# Nanobody substitutions against TolA from Lysobacter capsici

The target, TolA from Lysobacter capsici (possibly a single domain): MTAHLAPTLDFDQARSAGPDPALFAAYEQALQRQIRAHWSAPTLPREAFCRLYIRQLPGGQVIATEVRPPCAFDAAAKRSLESAVLKAQPLAYEGFEALFSRSIVLTIRAGER

The starting nanobody, numbered sequentially rather than by an antibody scheme: QVKLQESGGGLVQPGESLTLSCAVSVRLSTFNIVGWYRQAPGKQREMVASILSTGATMYLDSVKGRFTVSRDNTKNTVKLQMNSLKPEDTAIYYCNALFGFITYDYEYWGQGTQVTVSS

Structure prediction before any mutation:
Amino acid sequence: MTAHLAPTLDFDQARSAGPDPALFAAYEQALQRQIRAHWSAPTLPREAFCRLYIRQLPGGQVIATEVRPPCAFDAAAKRSLESAVLKAQPLAYEGFEALFSRSIVLTIRAGER
Amino acid sequence: QVKLQESGGGLVQPGESLTLSCAVSVRLSTFNIVGWYRQAPGKQREMVASILSTGATMYLDSVKGRFTVSRDNTKNTVKLQMNSLKPEDTAIYYCNALFGFITYDYEYWGQGTQVTVSS
């Protein structure tokens, strides 16, 4: 397995990289919205956030999901978030094929929708 | 190559303060999450403090109100101000940087700096 070289773009540049920055932002927003439609965690502190890892097939079927550090969520909130990803499938795919990835990482914030 | 180098560790008495610093060899704005972890002998590594590129922070419950994490993108440094230190804060402290966004999933660690609070 070959280790990846360090990224040459900062986080804001990475979000705007690619052939259509508006489409890339729309893809992230669609994924966030789909997950949040199935996730209710009303007691989390608003500043809390969690790194969410998803592995998927073309078409948006979820193979695996897990939370990874850093994550401020308690065990119940972690389980409910992972369950919400499964309930949200198929994840956004049509119209986003050029941006599709089998492995995706999202930052989920408790206080933002 | 991305390199993270911690400094500022040492031996202190209970109640004293230390400032840890992490020098990052690339633009700090590259990373959406940076922060500090610690590992005491015989224990698992635990998150101490993390800060998003947006400025949102989170802390281990036992350090809230005593520790403050900050990032300075102009100096490419991440700092941890540690006040009111206790013997249970004794550990190796590691700087951590994440670039995680959709297709990008990179994680980097420093080599660690020892903090010892005498009892």
């Amino acid at each position: 397995m070959t280790a990846h070289l360090a990224p040459t773009l900062d986080f804001d540049q990475a979000r705007s990289a690619g052939p259509d920055p508006a489409l890339f932002a729309a893809y992230e927003q669609a994924l966030q919205r789909q997950i949040r439609a199935h996730w209710s965690a009303p007691t989390l502190p608003r500043e809390a956030f969690c790194r969410l890892y998803i592995r998927q097939l073309p078409g948006g079927q979820v193979i695996a999901t897990e939370v990874r550090p850093p994550c401020a969520f308690d065990a119940a909130a972690k389980r409910s978030l992972e369950s919400a990803v499964l309930k949200a499938q198929p994840l956004a795919y049509e119209g986003f094929e050029a941006l599709f990835s089998r492995s995706i990482v999202l930052t989920i914030r408790a206080g933002e929708r | 190559q991305v390199k993270l180098q911690e400094s500022g560790g040492g031996l202190v008495q209970p109640g004293e303060s230390l400032t840890l610093s992490c020098a990052v060899s690339v633009r700090l704005s590259t990373f959406n999450i940076v922060g500090w972890y610690r590992q005491a002998p015989g224990k698992q590594r635990e998150m101490v403090a993390s800060i998003l590129s947006t400025g949102a922070t989170m802390y281990l419950d036992s350090v809230k109100g005593r520790f403050t994490v900050s990032r300075d993108n102009t100096k490419n440094t991440v700092k941890l101000q540690m006040n009111s230190l206790k013997p249970e804060d004794t550990a190796i402290y590691y700087c951590n940087a994440l670039f995680g966004f959709i297709t990008y999933d990179y994680e980097y660690w420093g080599q660690g700096t020892q903090v010892t609070v005498s009892s």

All structures and effects here were computed rather than measured, with each outcome reflecting how a predicted interface scored.

## CDR3 and the nearby CDR2 positions

Round 1 tried F101→M/Y106→L, which scored level with the starting design, our template. In CDR3, the F101 ring had lain against target F11, R15, F24 and E28, whereas methionine reached only F24. Y106 had little contact to lose. Binder V26 picked up target F11, perhaps compensating, while binder N32 lost its hydrogen bond to target T107. Neither substitution was kept.

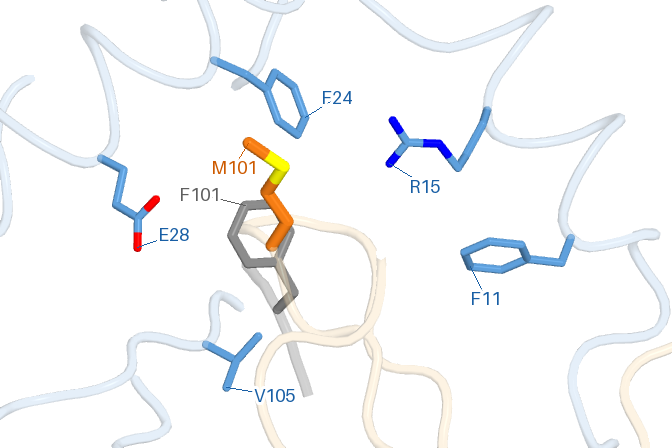
F101→M near target F11, R15, F24 and E28, with the old side chain gray, the new one orange and target residues blue. These views use one predicted model apiece and draw its polar contacts as dashes; the text goes by what most predictions agree on, which may be fewer bonds.

In round 2, T103→L/D105→Y scored far below the template. Binder D105 had formed salt bridges with target R51 and R68, and binder T103 had rested on target S101. The variant could not be placed reliably. Tyrosine cannot supply the negative charge that suits two arginines, a plausible cause, although the leucine may have contributed.

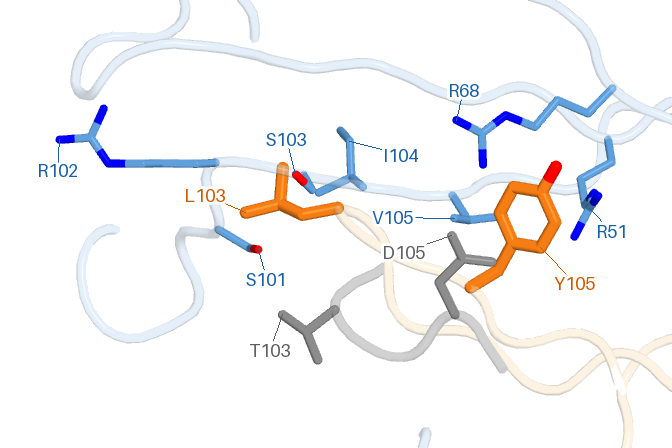
T103→L/D105→Y overlaid on the earlier pose, near target R51, R68 and S101.

Round 3 made S50→K in CDR2 and also fell far below the template. The serine had only grazed target F49 and P70, and with lysine the binder's position became uncertain. A long, charged side chain probably fitted poorly beside these nonpolar rings.

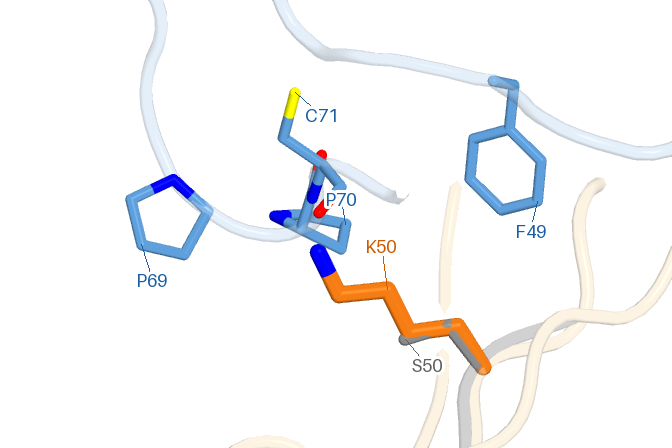
S50→K overlaid on the earlier pose, near target F49 and P70.

S53→A/I102→V, in round 4, left the score essentially unchanged and was not adopted. Binder S53 had hardly met the target. At binder position 102, valine kept the backbone hydrogen bond to target V105 and the packing against target F24 and E28, trading I104 for Y27. Either branched, nonpolar side chain apparently suited this site.

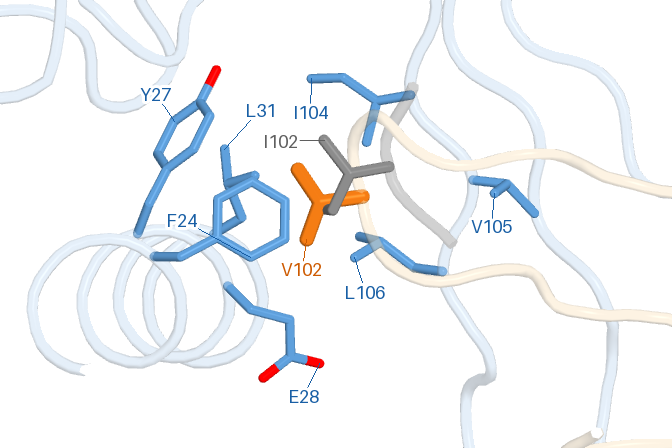
I102→V among target F24, Y27, E28, I104 and V105.

Round 5 combined T57→N/G100→W and scored far below the template. Binder T57 had sat at the fringe of target E47 and F49, and binder G100 close to target F11 and V105. No dependable pose emerged. Tryptophan may have demanded more room than the glycine site offered, but its effect was not separated from the asparagine's.

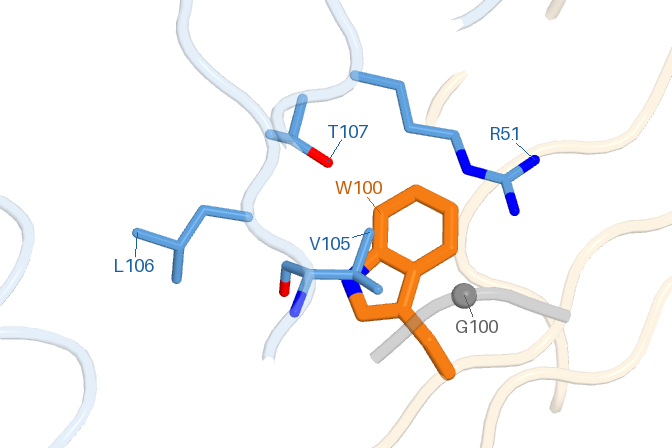
G100→W beside target R51, V105 and T107.

With T103→D alone, round 6 scored below the template. The threonine had leaned on target S101, and the aspartate variant gave no trustworthy pose. Aspartate lacks threonine's methyl group and is costly to strip of water, so a charge may have been unwelcome here.

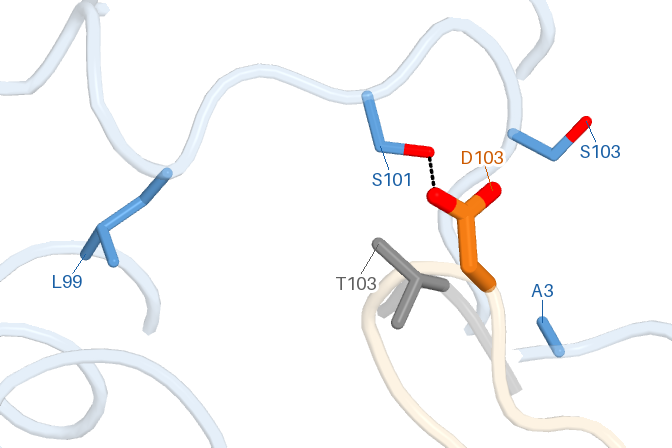
T103→D near target L99, S101 and S103.

The round 7 pair, S50→A/G100→L, came in below the template as well. Alanine skimmed target F49 and P70 much as serine had. Leucine made new contacts with target R51 and V105, but binder F101 lost target E28 and binder D105 lost target V105. Bulk at position 100 may thus have gained contacts at its neighbors' expense.

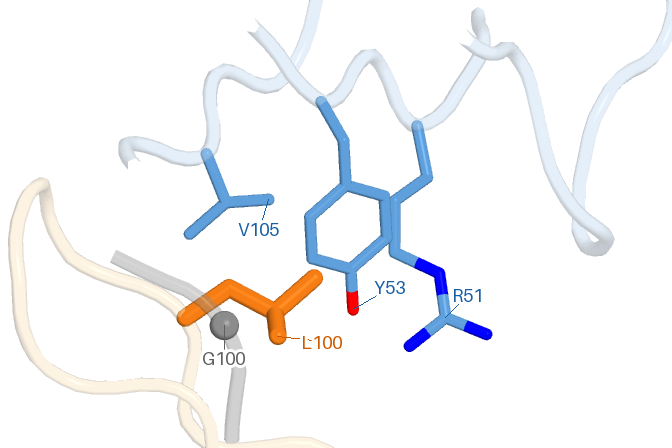
G100→L beside target R51, Y53 and V105.

Round 8 introduced M58→Q/T103→V, which scored far above the template and replaced it. In CDR2, methionine had lain across target F49, P70, C71 and A72. Glutamine kept the packing with F49 and A72 and added hydrogen bonds to the backbone of both, a natural role for an amide. In CDR3, valine, shaped like threonine but nonpolar, retained target S101 and also reached F24. Either substitution, or both, could have produced the gain.

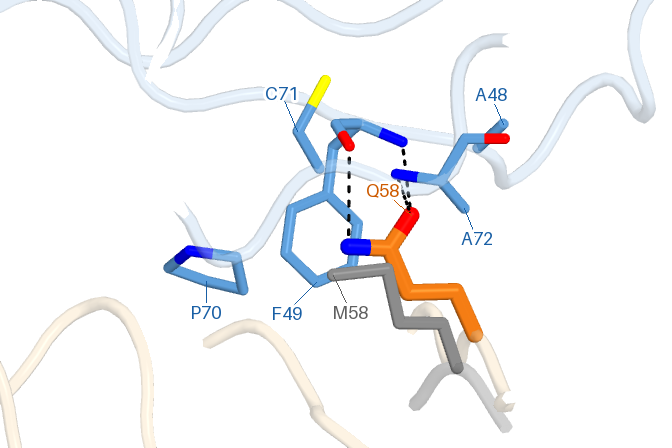
M58→Q beside target F49, P70, C71 and A72.

## CDR1 and the target's helical surface

In round 9, T30→P/I102→S dropped far below the new template, and the binder shifted. In CDR1, proline kept threonine's contact with target F11 and added R15. Serine preserved the backbone hydrogen bond to target V105 but lost isoleucine's packing against target F24, Y27, E28 and I104. The salt bridge from binder R27 to target D10 also disappeared. Given that valine had been tolerated, losing nonpolar bulk at 102 was a likely cause, though proline may also have strained CDR1.

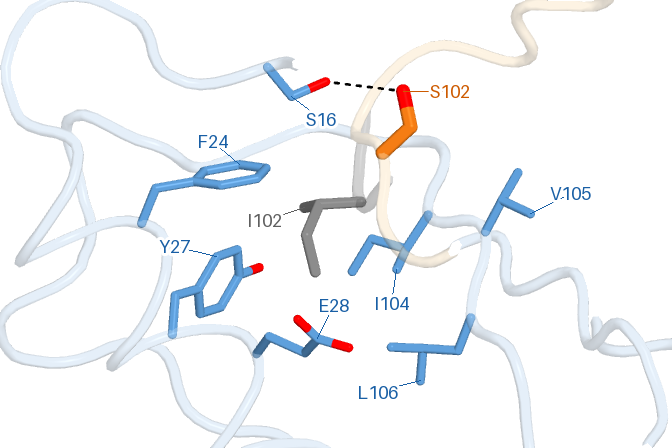
I102→S near target F24, Y27, E28, I104 and V105.

Round 10 tested N32→L/Y104→E, with a score far below the template's. Leucine still touched target T107 but could not make asparagine's hydrogen bond. Y104 had brushed several target residues, including P19 and F24, while glutamate only grazed target S101 and S103. The binder moved, its G100 gaining hydrogen bonds to target T107 and its I102 losing target F24 and Y27. That disturbance may have mattered more than either local change.

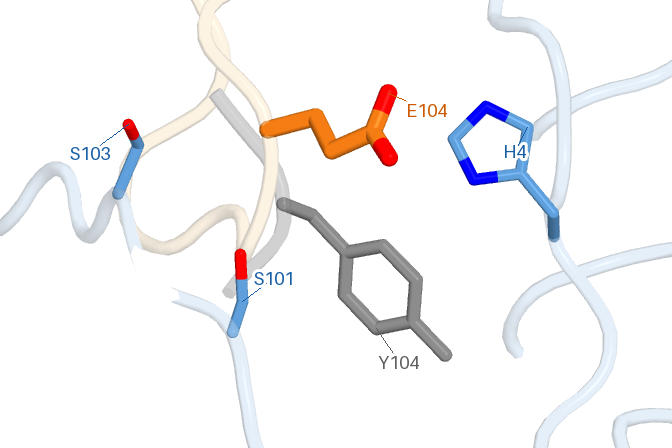
Y104→E near target H4, S101 and S103, with the old binder overlaid on the new pose.

## CDR2 around the target's F49 and R109

The single substitution of round 11, T57→A, scored above the template and was carried forward. Threonine had been marginally in contact with target E47 and F49, and alanine stayed near E47 alone. Further away, binder F101 gained packing against target F11. A smaller side chain may have let the binder settle, but the local contacts offered no clear explanation.

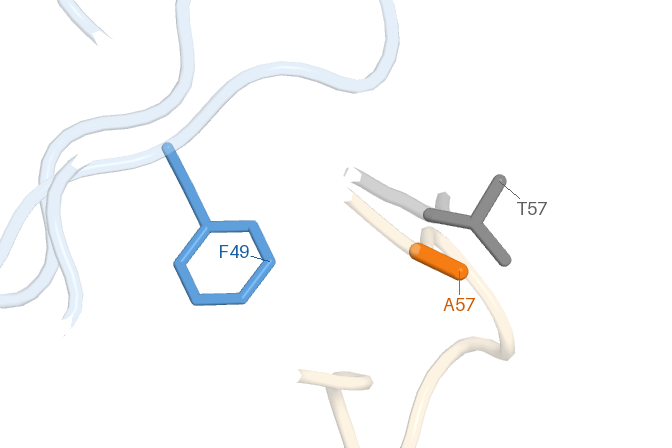
T57→A near target F49.

N32→E/L52→F scored below the template in round 12. Glutamate retained asparagine's contact with target F11 and its hydrogen bond to T107. Phenylalanine added target T107 to leucine's contacts with F49 and R109. CDR1, however, lost two hydrogen bonds, from binder R27 to target Q13 and between the backbones of binder S29 and target F11. Those losses may have outweighed the extra packing.

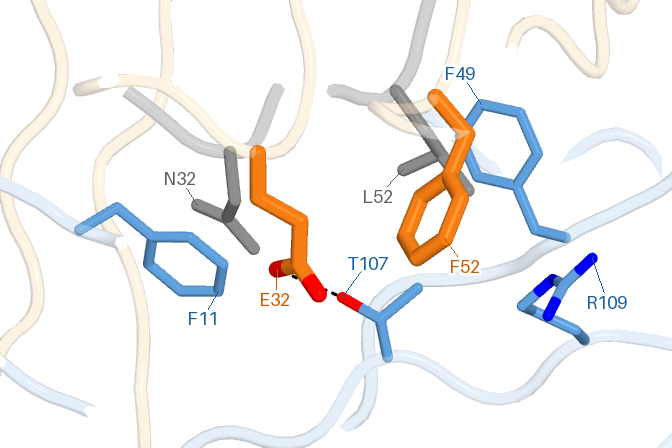
N32→E/L52→F among target F11, F49, T107 and R109.

Round 13 brought T54→D/G100→S, which scored above the template and became the new one. Binder T54 had scarcely reached target R109, whereas the negatively charged aspartate formed a salt bridge with it. Serine at 100 made only faint contact with target R51, V105 and T107. Binder M47 gained target P70 and binder L52 gained target T107, although binder N32 lost its hydrogen bond to T107. The salt bridge was an attractive explanation, but it was never tested alone.

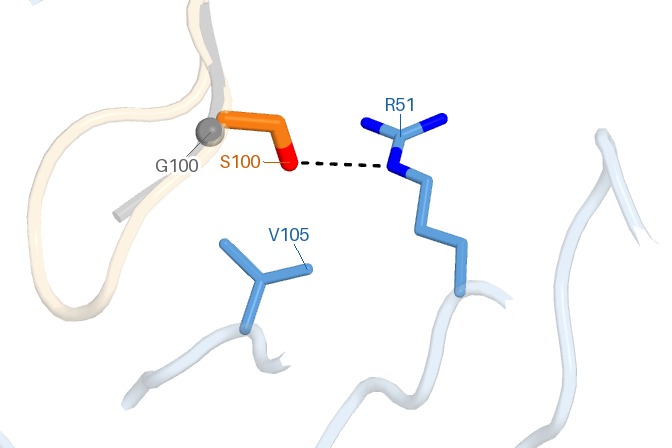
G100→S near target R51 and V105.

In round 14, Q58→I scored about the same as the template, so glutamine stayed. Isoleucine gave up the hydrogen bonds to the target backbone but spread over target A48, F49, P70, C71 and A72. Broader packing apparently made up for the polar contacts, so those bonds were not essential to the score.

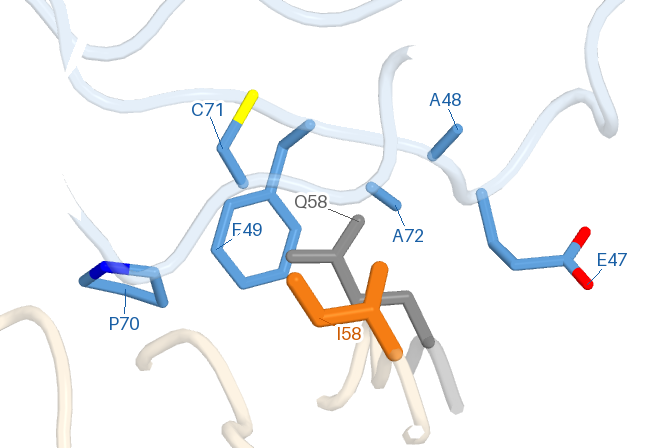
Q58→I against target A48, F49, P70, C71 and A72.

## Contacts around the target's F11 and P70

Round 15 paired N32→I/A57→H and landed below the template. Isoleucine touched target F11 as asparagine had, and histidine only brushed target E47 and F49. Binder R27 and T30 gained contacts with target D10, while binder L52 lost target R109. Renewed bulk at 57 could have been responsible, consistent with round 11, but the contacts did not settle the matter.

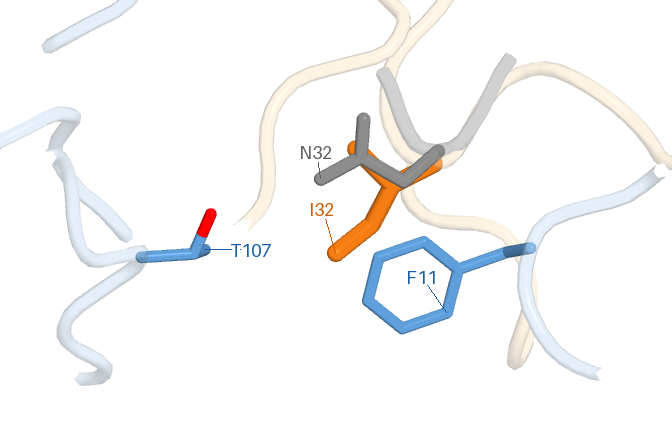
N32→I near target F11 and T107.

For S50→I, in round 16, the score was below the template's. Serine by now sat against target F49 and P70, and isoleucine touched the same pair. Three other binder residues lost target partners: I33 lost F49, Y37 lost P69 and M47 lost P70. The larger side chain probably propped the surfaces apart, which suggested that size mattered here even without lysine's charge.

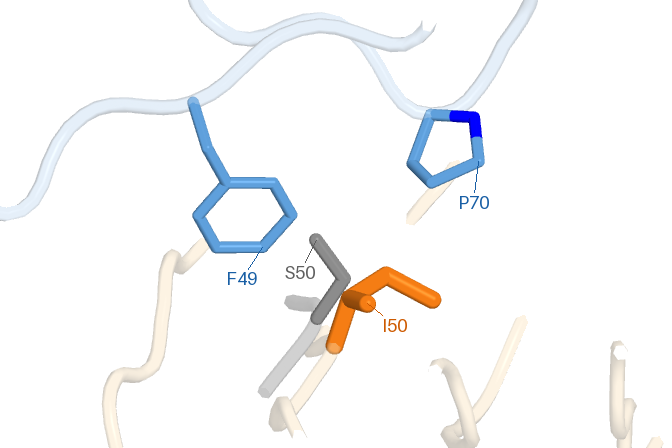
S50→I against target F49 and P70.

Round 17 tried S29→Q/T30→V, which roughly matched the template's score and was not kept. Binder S29 had hydrogen-bonded to target D10 and to the backbone of F11, whereas glutamine held no lasting contact. At binder position 30, valine exchanged threonine's contact with target P7 for F11. Binder Y104 gained target A14, and binder M47 lost target P70. The S29 bonds thus appeared dispensable, at least alongside valine.

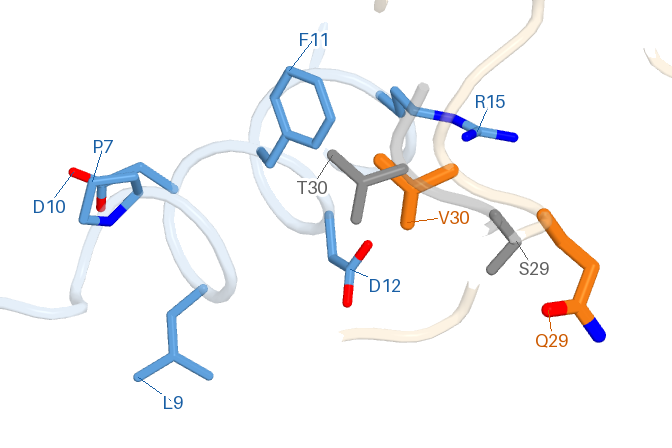
S29→Q/T30→V near target P7, D10 and F11.

## The whole interface

The best design was the template from round 13. It carried T54→D/T57→A/M58→Q/G100→S/T103→V and scored far above the starting nanobody, with a confidently predicted interface.

Its sequence: QVKLQESGGGLVQPGESLTLSCAVSVRLSTFNIVGWYRQAPGKQREMVASILSDGAAQYLDSVKGRFTVSRDNTKNTVKLQMNSLKPEDTAIYYCNALFSFIVYDYEYWGQGTQVTVSS

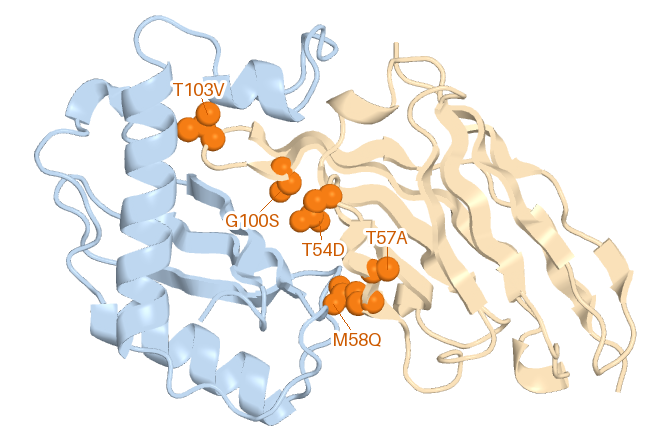
The final complex, with the target pale blue, the binder pale orange and the side chains that differ from the start as orange spheres.

The predictions favored a CDR3 that laid nonpolar side chains against the target's helices. Binder F99 and F101 covered target F11, although methionine at 101 was tolerated in one pair. Position 102 suited isoleucine or valine, packed against target F24, Y27 and E28 with its backbone bonded to target V105. Valine at binder position 103 belonged to the largest gain.

Around target F49, P70 and A72, they favored a close fit from binder I33, M47, L52 and L98, with a small serine at 50, alanine at 57, and glutamine or isoleucine at 58. The preferred designs also met target arginines with acidic side chains, binder D105 pairing with R51 and binder D54 with R109.

The changes to avoid on the binder were larger side chains at 50 and aspartate at 103. Less certainly, because they came in pairs, so were bulk at 57 or 100, serine at 102, loss of the charge at 105 and replacement of N32. Added contacts alone did not ensure better predicted binding, and several substitutions that gained them cost contacts elsewhere.